# A Minibinder on an EF-Hand Protein: Mutations at the Interface

The target is an EF-hand domain-containing protein from Pentapetalae, possibly a single domain of it. EF-hands are helix-loop-helix motifs, many of which bind calcium. The binder, a 68-residue minibinder with three helices, covers a broad groove on this surface. The floor of the groove is nonpolar, lined by target residues such as L29, F39, I67, L71, F93, F113, L114 and M117. Around it lie charged target residues, among them D25, E88, E92, D124 and D287, with R123 close by. Strand residues I126, I128, A237, S239 and S352 to V356 form another side of the site.

Target sequence: MEKGSTSKEEIRTSGGNGQVLDGSDIMELVGNEEVFSSFVDHKFQELDRDRDGKLSVKELEPAVADIGAALGLPAQGSSPDSDHIYSEVLNEFTHGKQEKVSKTEFKGVISDFLQGMAAGLKRDPIVILRMDGEDLLEFIKGPGYEAEMVSLFSQLESPGGSLHHHIVKALEQLTVDQGMPPSSDSWVMSNIVEPALQSCAGQDQDKPPSQETFLVEFKKVAQCVAQRLKEQPVIVAHSENTFDGSGIKRLLSNKFELDKNLNTAIENVPKDRNGKISKEYLRVALDTVAPSADLPPVGAIHEMDNVISEMLKMMNADDGKLVKEDEFKKVLTEILGSIMLQLEGSPISISSNSVVHEPLANSSSTFLQPPS

Starting binder sequence: RRRRRGPETFANFFRRLPYKNFKKYLLLIALFKLFFFDDDDFDDEIARQLARNGRILARIARSVFRDR

Folding the sequences together gives this model.
Amino acid sequence: MEKGSTSKEEIRTSGGNGQVLDGSDIMELVGNEEVFSSFVDHKFQELDRDRDGKLSVKELEPAVADIGAALGLPAQGSSPDSDHIYSEVLNEFTHGKQEKVSKTEFKGVISDFLQGMAAGLKRDPIVILRMDGEDLLEFIKGPGYEAEMVSLFSQLESPGGSLHHHIVKALEQLTVDQGMPPSSDSWVMSNIVEPALQSCAGQDQDKPPSQETFLVEFKKVAQCVAQRLKEQPVIVAHSENTFDGSGIKRLLSNKFELDKNLNTAIENVPKDRNGKISKEYLRVALDTVAPSADLPPVGAIHEMDNVISEMLKMMNADDGKLVKEDEFKKVLTEILGSIMLQLEGSPISISSNSVVHEPLANSSSTFLQPPS
Amino acid sequence: RRRRRGPETFANFFRRLPYKNFKKYLLLIALFKLFFFDDDDFDDEIARQLARNGRILARIARSVFRDR
Repeated sequence: MEKGSTSKEEIRTSGGNGQVLDGSDIMELVGNEEVFSSFVDHKFQELDRDRDGKLSVKELEPAVADIGAALGLPAQGSSPDSDHIYSEVLNEFTHGKQEKVSKTEFKGVISDFLQGMAAGLKRDPIVILRMDGEDLLEFIKGPGYEAEMVSLFSQLESPGGSLHHHIVKALEQLTVDQGMPPSSDSWVMSNIVEPALQSCAGQDQDKPPSQETFLVEFKKVAQCVAQRLKEQPVIVAHSENTFDGSGIKRLLSNKFELDKNLNTAIENVPKDRNGKISKEYLRVALDTVAPSADLPPVGAIHEMDNVISEMLKMMNADDGKLVKEDEFKKVLTEILGSIMLQLEGSPISISSNSVVHEPLANSSSTFLQPPS
Repeated sequence: RRRRRGPETFANFFRRLPYKNFKKYLLLIALFKLFFFDDDDFDDEIARQLARNGRILARIARSVFRDR
């Protein structure tokens, strides 16, 4: 099968050939000191209008406003949500103060910020997908359709539930890989899913379905969803991460790296006069170790925080007692092991989506046409 | 007290943001990519690639705010 170089500008995929933003390009730029320094110097000179070798909030505001306008944000002062975004951008350049920053401070902040952004993108890459119904049609016509939908119907197990209920729940369970944009998005629901249900839903929507009725009726609705997506393609920025304990296993299997991380965690928690540490700081210590264990930040994911809380409770590690450093490290290591085992048995997957529902240009979009 | 400095401080911010507000995460990435790399006066291949990616994210972020 030849790659069609002349036809690569046509958009021929939905959901399958998205662009992946993983921060590697940012790290390449920051790692090239000559290019990065030249670029920072150029940007600083452009922004330093009074030529005093420092940047003020006043010199930054017009540039931030111009970018906001290009992004379609409301004018500054007209919306609390957009004003919050403007102030966050300004805070990143001024260290949360209204003071001026030198060129050296600016370069350092930009480098640190870009490395932080790249680290975030490496952990949670963004995939840009175009959903035009093609992948959904391939799924419902494919050899796996019946097996997957029978499994899904069994998992729903709503014997008193209507056919309509089963169809809606099944649409919610389909993934972007199967060609379905997230029905949790209100625009997708109102403009794609609900119209497809109204125009293509068959008889007896209020009655509990048999498995065979469900498979037939779901396929009809999914075909209508695919047709509406063909008429109004949807762009989805998608991020997904699964926490299965493998990062913890890797850390616990490397004695020297584990000891280094435990020592760092100890340095970051308060100690009493005798060098003892309250177990109330185990969450802080866990948060310090989390990057090395491929765990999300403590407090970031409710389901993960519940696992952490349950492990602390099971180990009587939430009692606030003061312990020696060695005991603190031992308890922290045991908590990591307990979390690892829980995640191996019940992985936590987090999916985040943002939907663009405006039509794109008729030419190929760089979102949806990776170079190959 | 520590200022927000060092890659670790920003890495912690960016580690949390996608889980708190994914739409804001996309917007901030787009704003910084466009702010920094969308510059016709500076010609560099890597910077042009970053600016193209920033424009893609900007289209997505624009949709986020128009949906209210």

In the starting model, helix 1 of the binder runs past target residues E92, D112, R123 and D287. Helix 2 fills the nonpolar groove with leucines and phenylalanines, and helix 3 lies against L21, D25, L29 and I128. Structures and binding effects alike are computed from models, and no experiment has tested them. Each trial changes the working design, meaning the best-ranked binder so far, and a mutation is carried forward only if the predicted ranking improves.

1. Consider D39E + S63A. Does the pair raise, lower, or preserve predicted binding to the target? Lowers it, so the working design stays as it is. Both positions are in binder loops. D39 hydrogen-bonds to target H42 but also sits near E46, a like charge, while S63 touches V355 and V356 at the strand edge. D39E keeps the charge on a longer side chain, and S63A removes a hydroxyl. The model finds no trustworthy placement for the variant, so there are no new contacts to compare, and the decline cannot be assigned to either mutation.

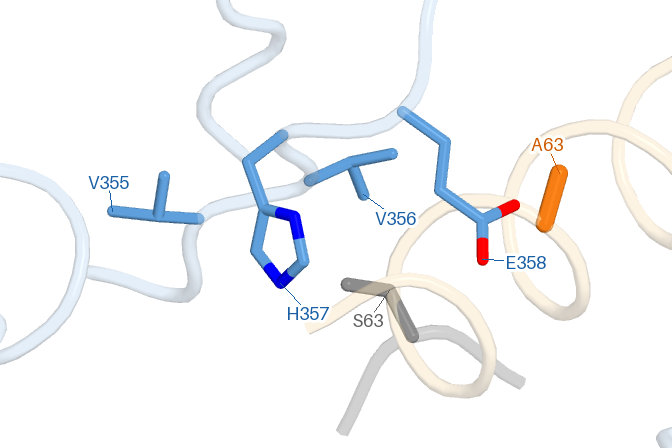
Close-up of S63A from trial 1, laid onto the earlier design's pose, with the old side chain gray, the new one orange and target residues V355, V356, H357 and E358 blue. The close-ups each come from a single predicted structure, whose polar contacts are dashed; only those that persist from model to model count as bonds in the text.

2. Is the I60F + V64Y variant a weaker or stronger partner for the target? Weaker, by the model's estimate, and neither mutation is kept. I60 is on helix 3 of the binder, where it rests against target I128 and V356. V64, in the loop that follows, only grazes S354. Both replacements are larger and aromatic. One possible reason for the decline is that the added bulk fits poorly here, but the variant has no reliably modelled pose to confirm it. The pair alone does not show which mutation matters.

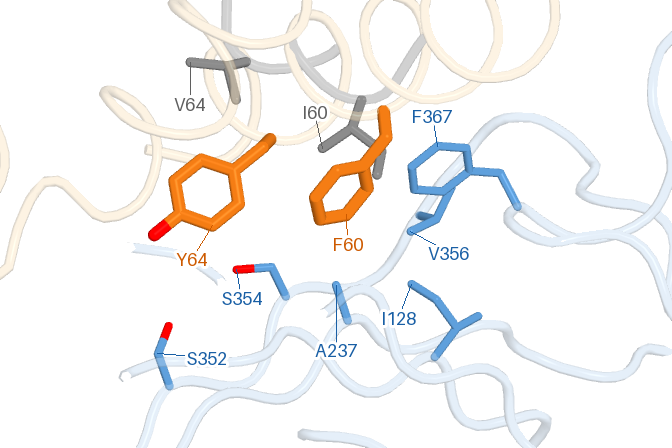
Close-up of I60F + V64Y, with target residues I128, A237, S352, S354, V356 and F367.

3. Label the I60F variant, this time with V64 left alone, as gain, loss, or neutral with respect to predicted binding. Loss. The working design keeps I60. This single mutation isolates half of the previous pair and shows that I60F is enough for a predicted decline without any help from V64Y. Isoleucine and phenylalanine are both nonpolar, so polarity is an unlikely cause. Size is a more plausible one, since phenylalanine is bulkier than the side chain that meets I128 and V356. That remains an inference, because again the model gives no dependable pose.

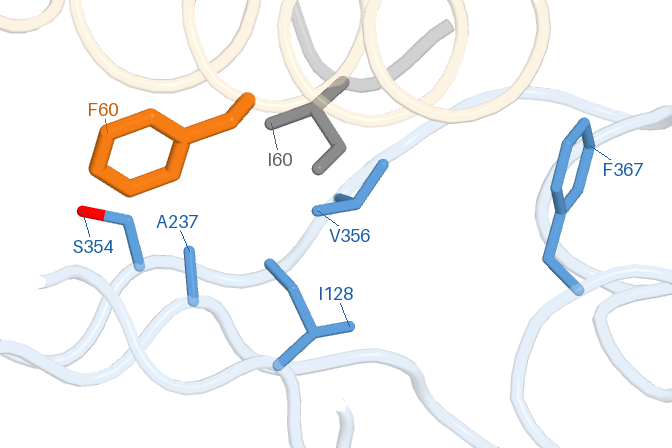
Close-up of I60F, with target residues I128, A237, S354, V356 and F367.

4. If you tried L26T + A47V in the binder, what outcome for binding would you anticipate? A decline, according to the prediction, so both residues revert. L26 is on helix 2 and packs against target I126 and A237, a nonpolar part of the strand surface. A47, on helix 3, has no steady contact with the target. Threonine is smaller and more polar than leucine, which may suit these neighbors less well. Still, A47V came along with it and the variant's pose is unresolved, so the loss belongs to the pair.

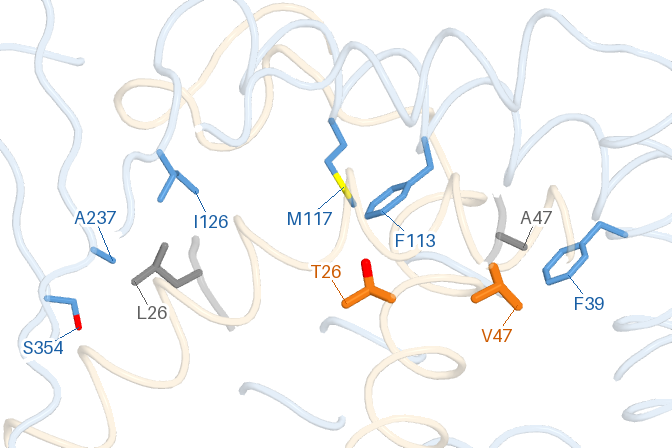
Close-up of L26T + A47V, laid onto the earlier design's pose, with target residues F39, F113, M117, I126, A237 and S354.

5. Consider R15Y + P18R. Does the pair raise, lower, or preserve predicted binding? Raises it, and both mutations enter the working design. On helix 1, R15 packs on target P291 and P297 and its side chain hydrogen-bonds to the backbone of L295, but its positive charge lies close to that of R123. Y15 keeps those contacts and also packs on R123, L295 and P296. P18 merely brushes D124 and S352, whereas R18 forms a salt bridge with D124 and hydrogen bonds to S239 and S352. There are costs, since binder Y19 loses its hydrogen bond to D124 and its contact with I350. A likely reason for the gain is better charge matching, with one positive charge removed near R123 and another placed beside D124. The two changes were not tested apart.

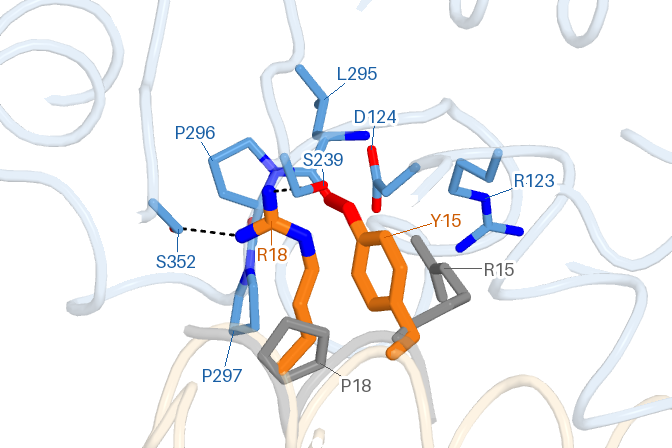
Close-up of R15Y + P18R, with target residues R123, D124, S239, L295, P296, P297 and S352.

6. Is the I29M + K33L variant a weaker or stronger partner for the target? Stronger, the model suggests, and the pair is carried forward. Both positions are on helix 2, facing the nonpolar groove. I29 packs on target M117, and M29 reaches L121 as well. K33 lies against I26, while L33 packs on M117 instead. Elsewhere, binder Y25 gains a contact with I126 and I60 loses one with I128. Replacing a charged lysine with a nonpolar leucine plausibly suits this greasy setting, though the gain is shared between the two mutations.

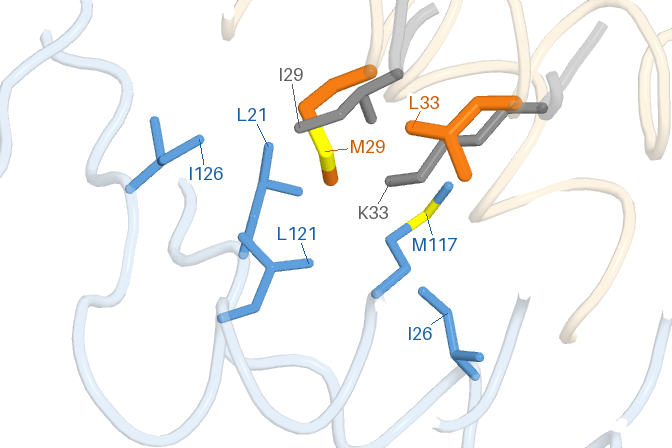
Close-up of I29M + K33L, with target residues L21, I26, M117, L121 and I126.

7. Label the F36L variant as gain, loss, or neutral with respect to predicted binding. Neutral, so the working design keeps F36. This residue, near the end of helix 2, packs on five target residues: F39, F93, I110, F113 and L114. L36 holds on to F39, I110 and L114 but gives up F93 and F113. Other binder residues shift too, with I60 gaining I128 and I235 while L26 loses I126. Leucine is smaller but still nonpolar, which may be why the smaller contact set costs so little.

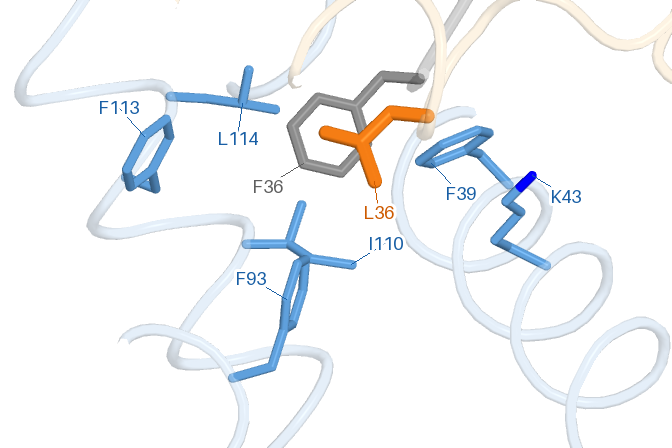
Close-up of F36L, with target residues F39, K43, F93, I110, F113 and L114.

8. If you tried F36V + F65Y in the binder, what outcome for binding would you anticipate? Essentially no change, by prediction, and neither mutation is adopted. V36 is smaller still and keeps only I110 of the five target contacts made by F36. In the loop after helix 3, Y65 holds L73 and P74, swapping G72 for D81. Binder L28 picks up E88 and F113, while R18 loses its salt bridge with D124. The contacts do not explain why so much rearrangement leaves the ranking level. Gains may offset losses, and the effects of the two mutations cannot be separated.

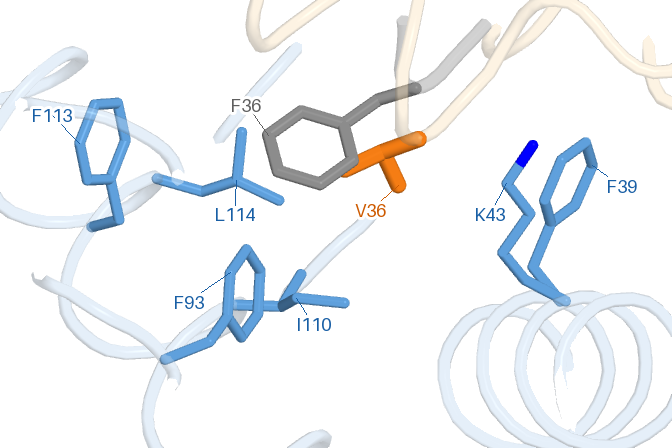
Close-up of F36V from trial 8, with target residues F39, K43, F93, I110, F113 and L114.

9. Consider R18H + D44V. Does the pair raise, lower, or preserve predicted binding? Preserves it, roughly, so R18 and D44 remain. On helix 1, H18 only skims D124, S239 and S352, without the salt bridge and hydrogen bonds of R18. In the loop before helix 3, D44 packs on target V35, and V44 scarcely reaches it. Binder N53 gains a hydrogen bond to D25, and I60 gains I128 and I235. These new contacts may compensate. The result warns against treating the R18 salt bridge as indispensable.

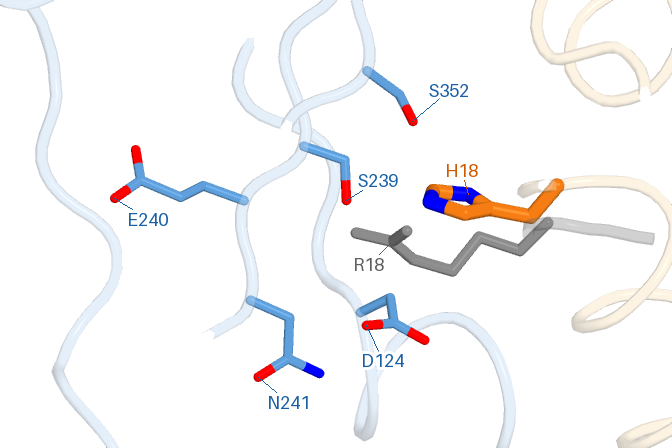
Close-up of R18H from trial 9, with target residues D124, S239, E240, N241 and S352.

10. Is the D44E + L57I variant a weaker or stronger partner for the target? Weaker, the prediction says, and the working design is unchanged. Both mutations are conservative, one keeping the negative charge and the other the nonpolar character. The direct contacts survive as well, with E44 still on target V35 and I57, on helix 3, still on L21. Away from these sites, R18 loses its hydrogen bond to S352 and I46 loses E28, but L27, L50 and I60 each gain a contact. The contacts do not account for the decline, nor do they say which mutation brings it.

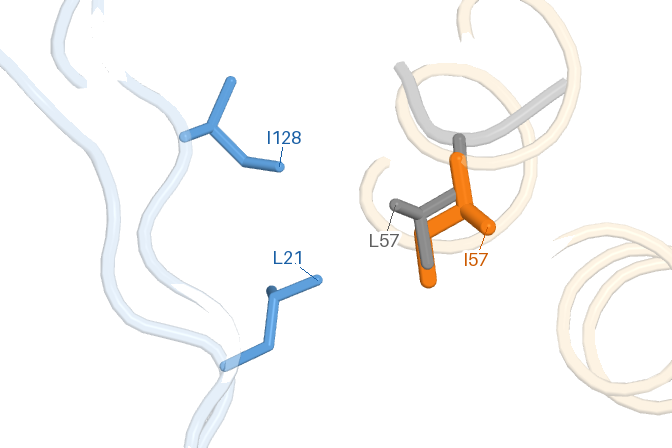
Close-up of L57I from trial 10, with target residues L21 and I128.

11. Label the L50F variant as gain, loss, or neutral with respect to predicted binding. Loss, so L50 stays. L50 is on helix 3 and packs on target D25 and I26. F50 keeps I26, drops D25, and adds L29 and L114, so its own contact list actually grows. Meanwhile R18 loses its hydrogen bond to S352, L26 loses I126, and F36 trades F113 for K43. Perhaps the larger ring disturbs its surroundings more than its new contacts repay, but that is only an inference.

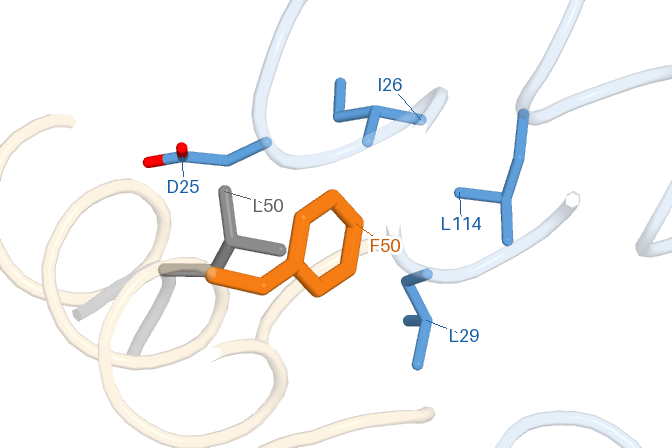
Close-up of L50F, with target residues D25, I26, L29 and L114.

12. If you tried S63R in the binder, what outcome for binding would you anticipate? Essentially no change in the predicted ranking, and S63 is retained. In the loop after helix 3, S63 does little more than graze target V355. R63 does visibly more, with a salt bridge to D185 and a side-chain hydrogen bond to the backbone of V355. Against that, R18 loses its hydrogen bond to S352. New polar contacts do not guarantee a better ranking, and an exposed salt bridge often adds little because both charges must give up water.

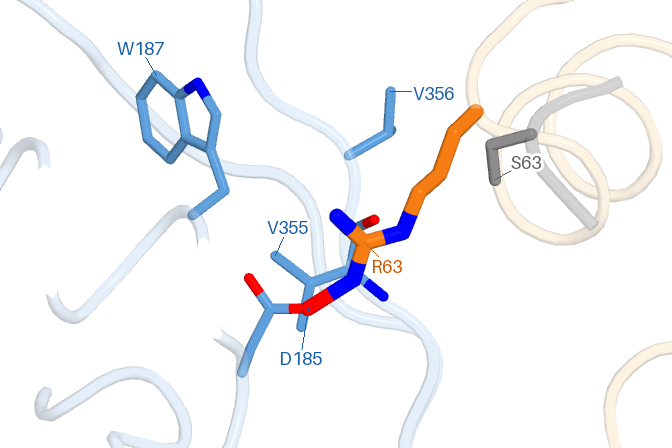
Close-up of S63R, with target residues D185, W187, V355 and V356.

13. Consider T9R. Does it raise, lower, or preserve predicted binding? Raises it, and R9 joins the working design. T9, near the start of helix 1, has no steady contact with the target. R9 forms a salt bridge with E92. Binder I60 also shifts, gaining I128 and I235 and losing V356. Opposite charges meeting at a formerly idle position offer a reasonable explanation, and with a single mutation the gain need not be shared.

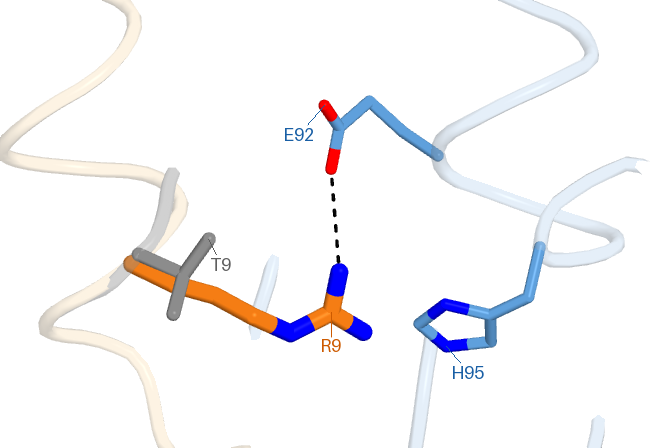
Close-up of T9R, with target residues E92 and H95.

14. Is the F36L + V64Y variant a weaker or stronger partner for the target? Apparently neither, as modelled, so F36 and V64 stay. L36 keeps F39, F93, I110 and L114 and loses only F113. Y64 barely meets D81, where V64 has no steady contact at all. Binder L31 gains V89, while I46 loses L29. As with F36L alone, a nonpolar side chain remains in a nonpolar pocket, which may explain the level result.

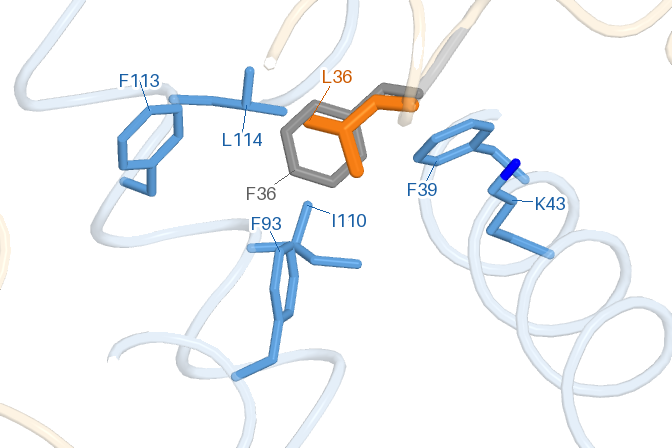
Close-up of F36L from trial 14, with target residues F39, K43, F93, I110, F113 and L114.

The best-ranked design overall is therefore the one reached with T9R. It carries R15Y + P18R, I29M + K33L and T9R, and it is predicted to be a far better binder than the starting design.

Final binder sequence: RRRRRGPERFANFFYRLRYKNFKKYLLLMALFLLFFFDDDDFDDEIARQLARNGRILARIARSVFRDR

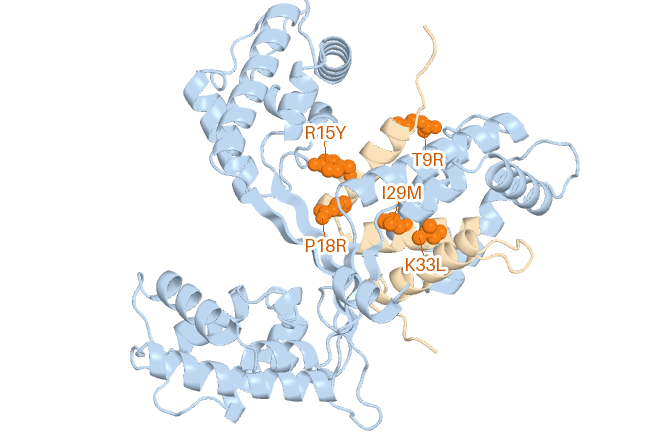
The whole final complex, with the target pale blue, the binder pale orange and the side chains that differ from the start shown as orange spheres.

What does this target want from a binder? Along helix 1, the predictions favor side chains that match the target's charges. Arginine at position 9 meets E92, and R16 pairs with D287 throughout. Tyrosine at 15 and arginine at 18 improved the ranking together, but the level result for R18H + D44V leaves the value of R18 in doubt. Along helix 2, the predictions favor nonpolar side chains over the groove: methionine at 29 and leucine at 33, again credited as a pair, with F32 and F35 in the same nonpolar stretch. Position 36 is tolerant, since phenylalanine and leucine rank alike, and so does valine when paired with F65Y. On helix 3, leucine at 50 and isoleucine at 60 are favored over phenylalanine. The things to avoid are extra bulk at 50 and 60, and probably a positive charge beside R123 or a lysine at 33. Treat L26T, D39E, D44E and L57I with caution, as each appeared only in a pair that ranked worse. Finally, a new contact is not a gain in itself, as S63R shows.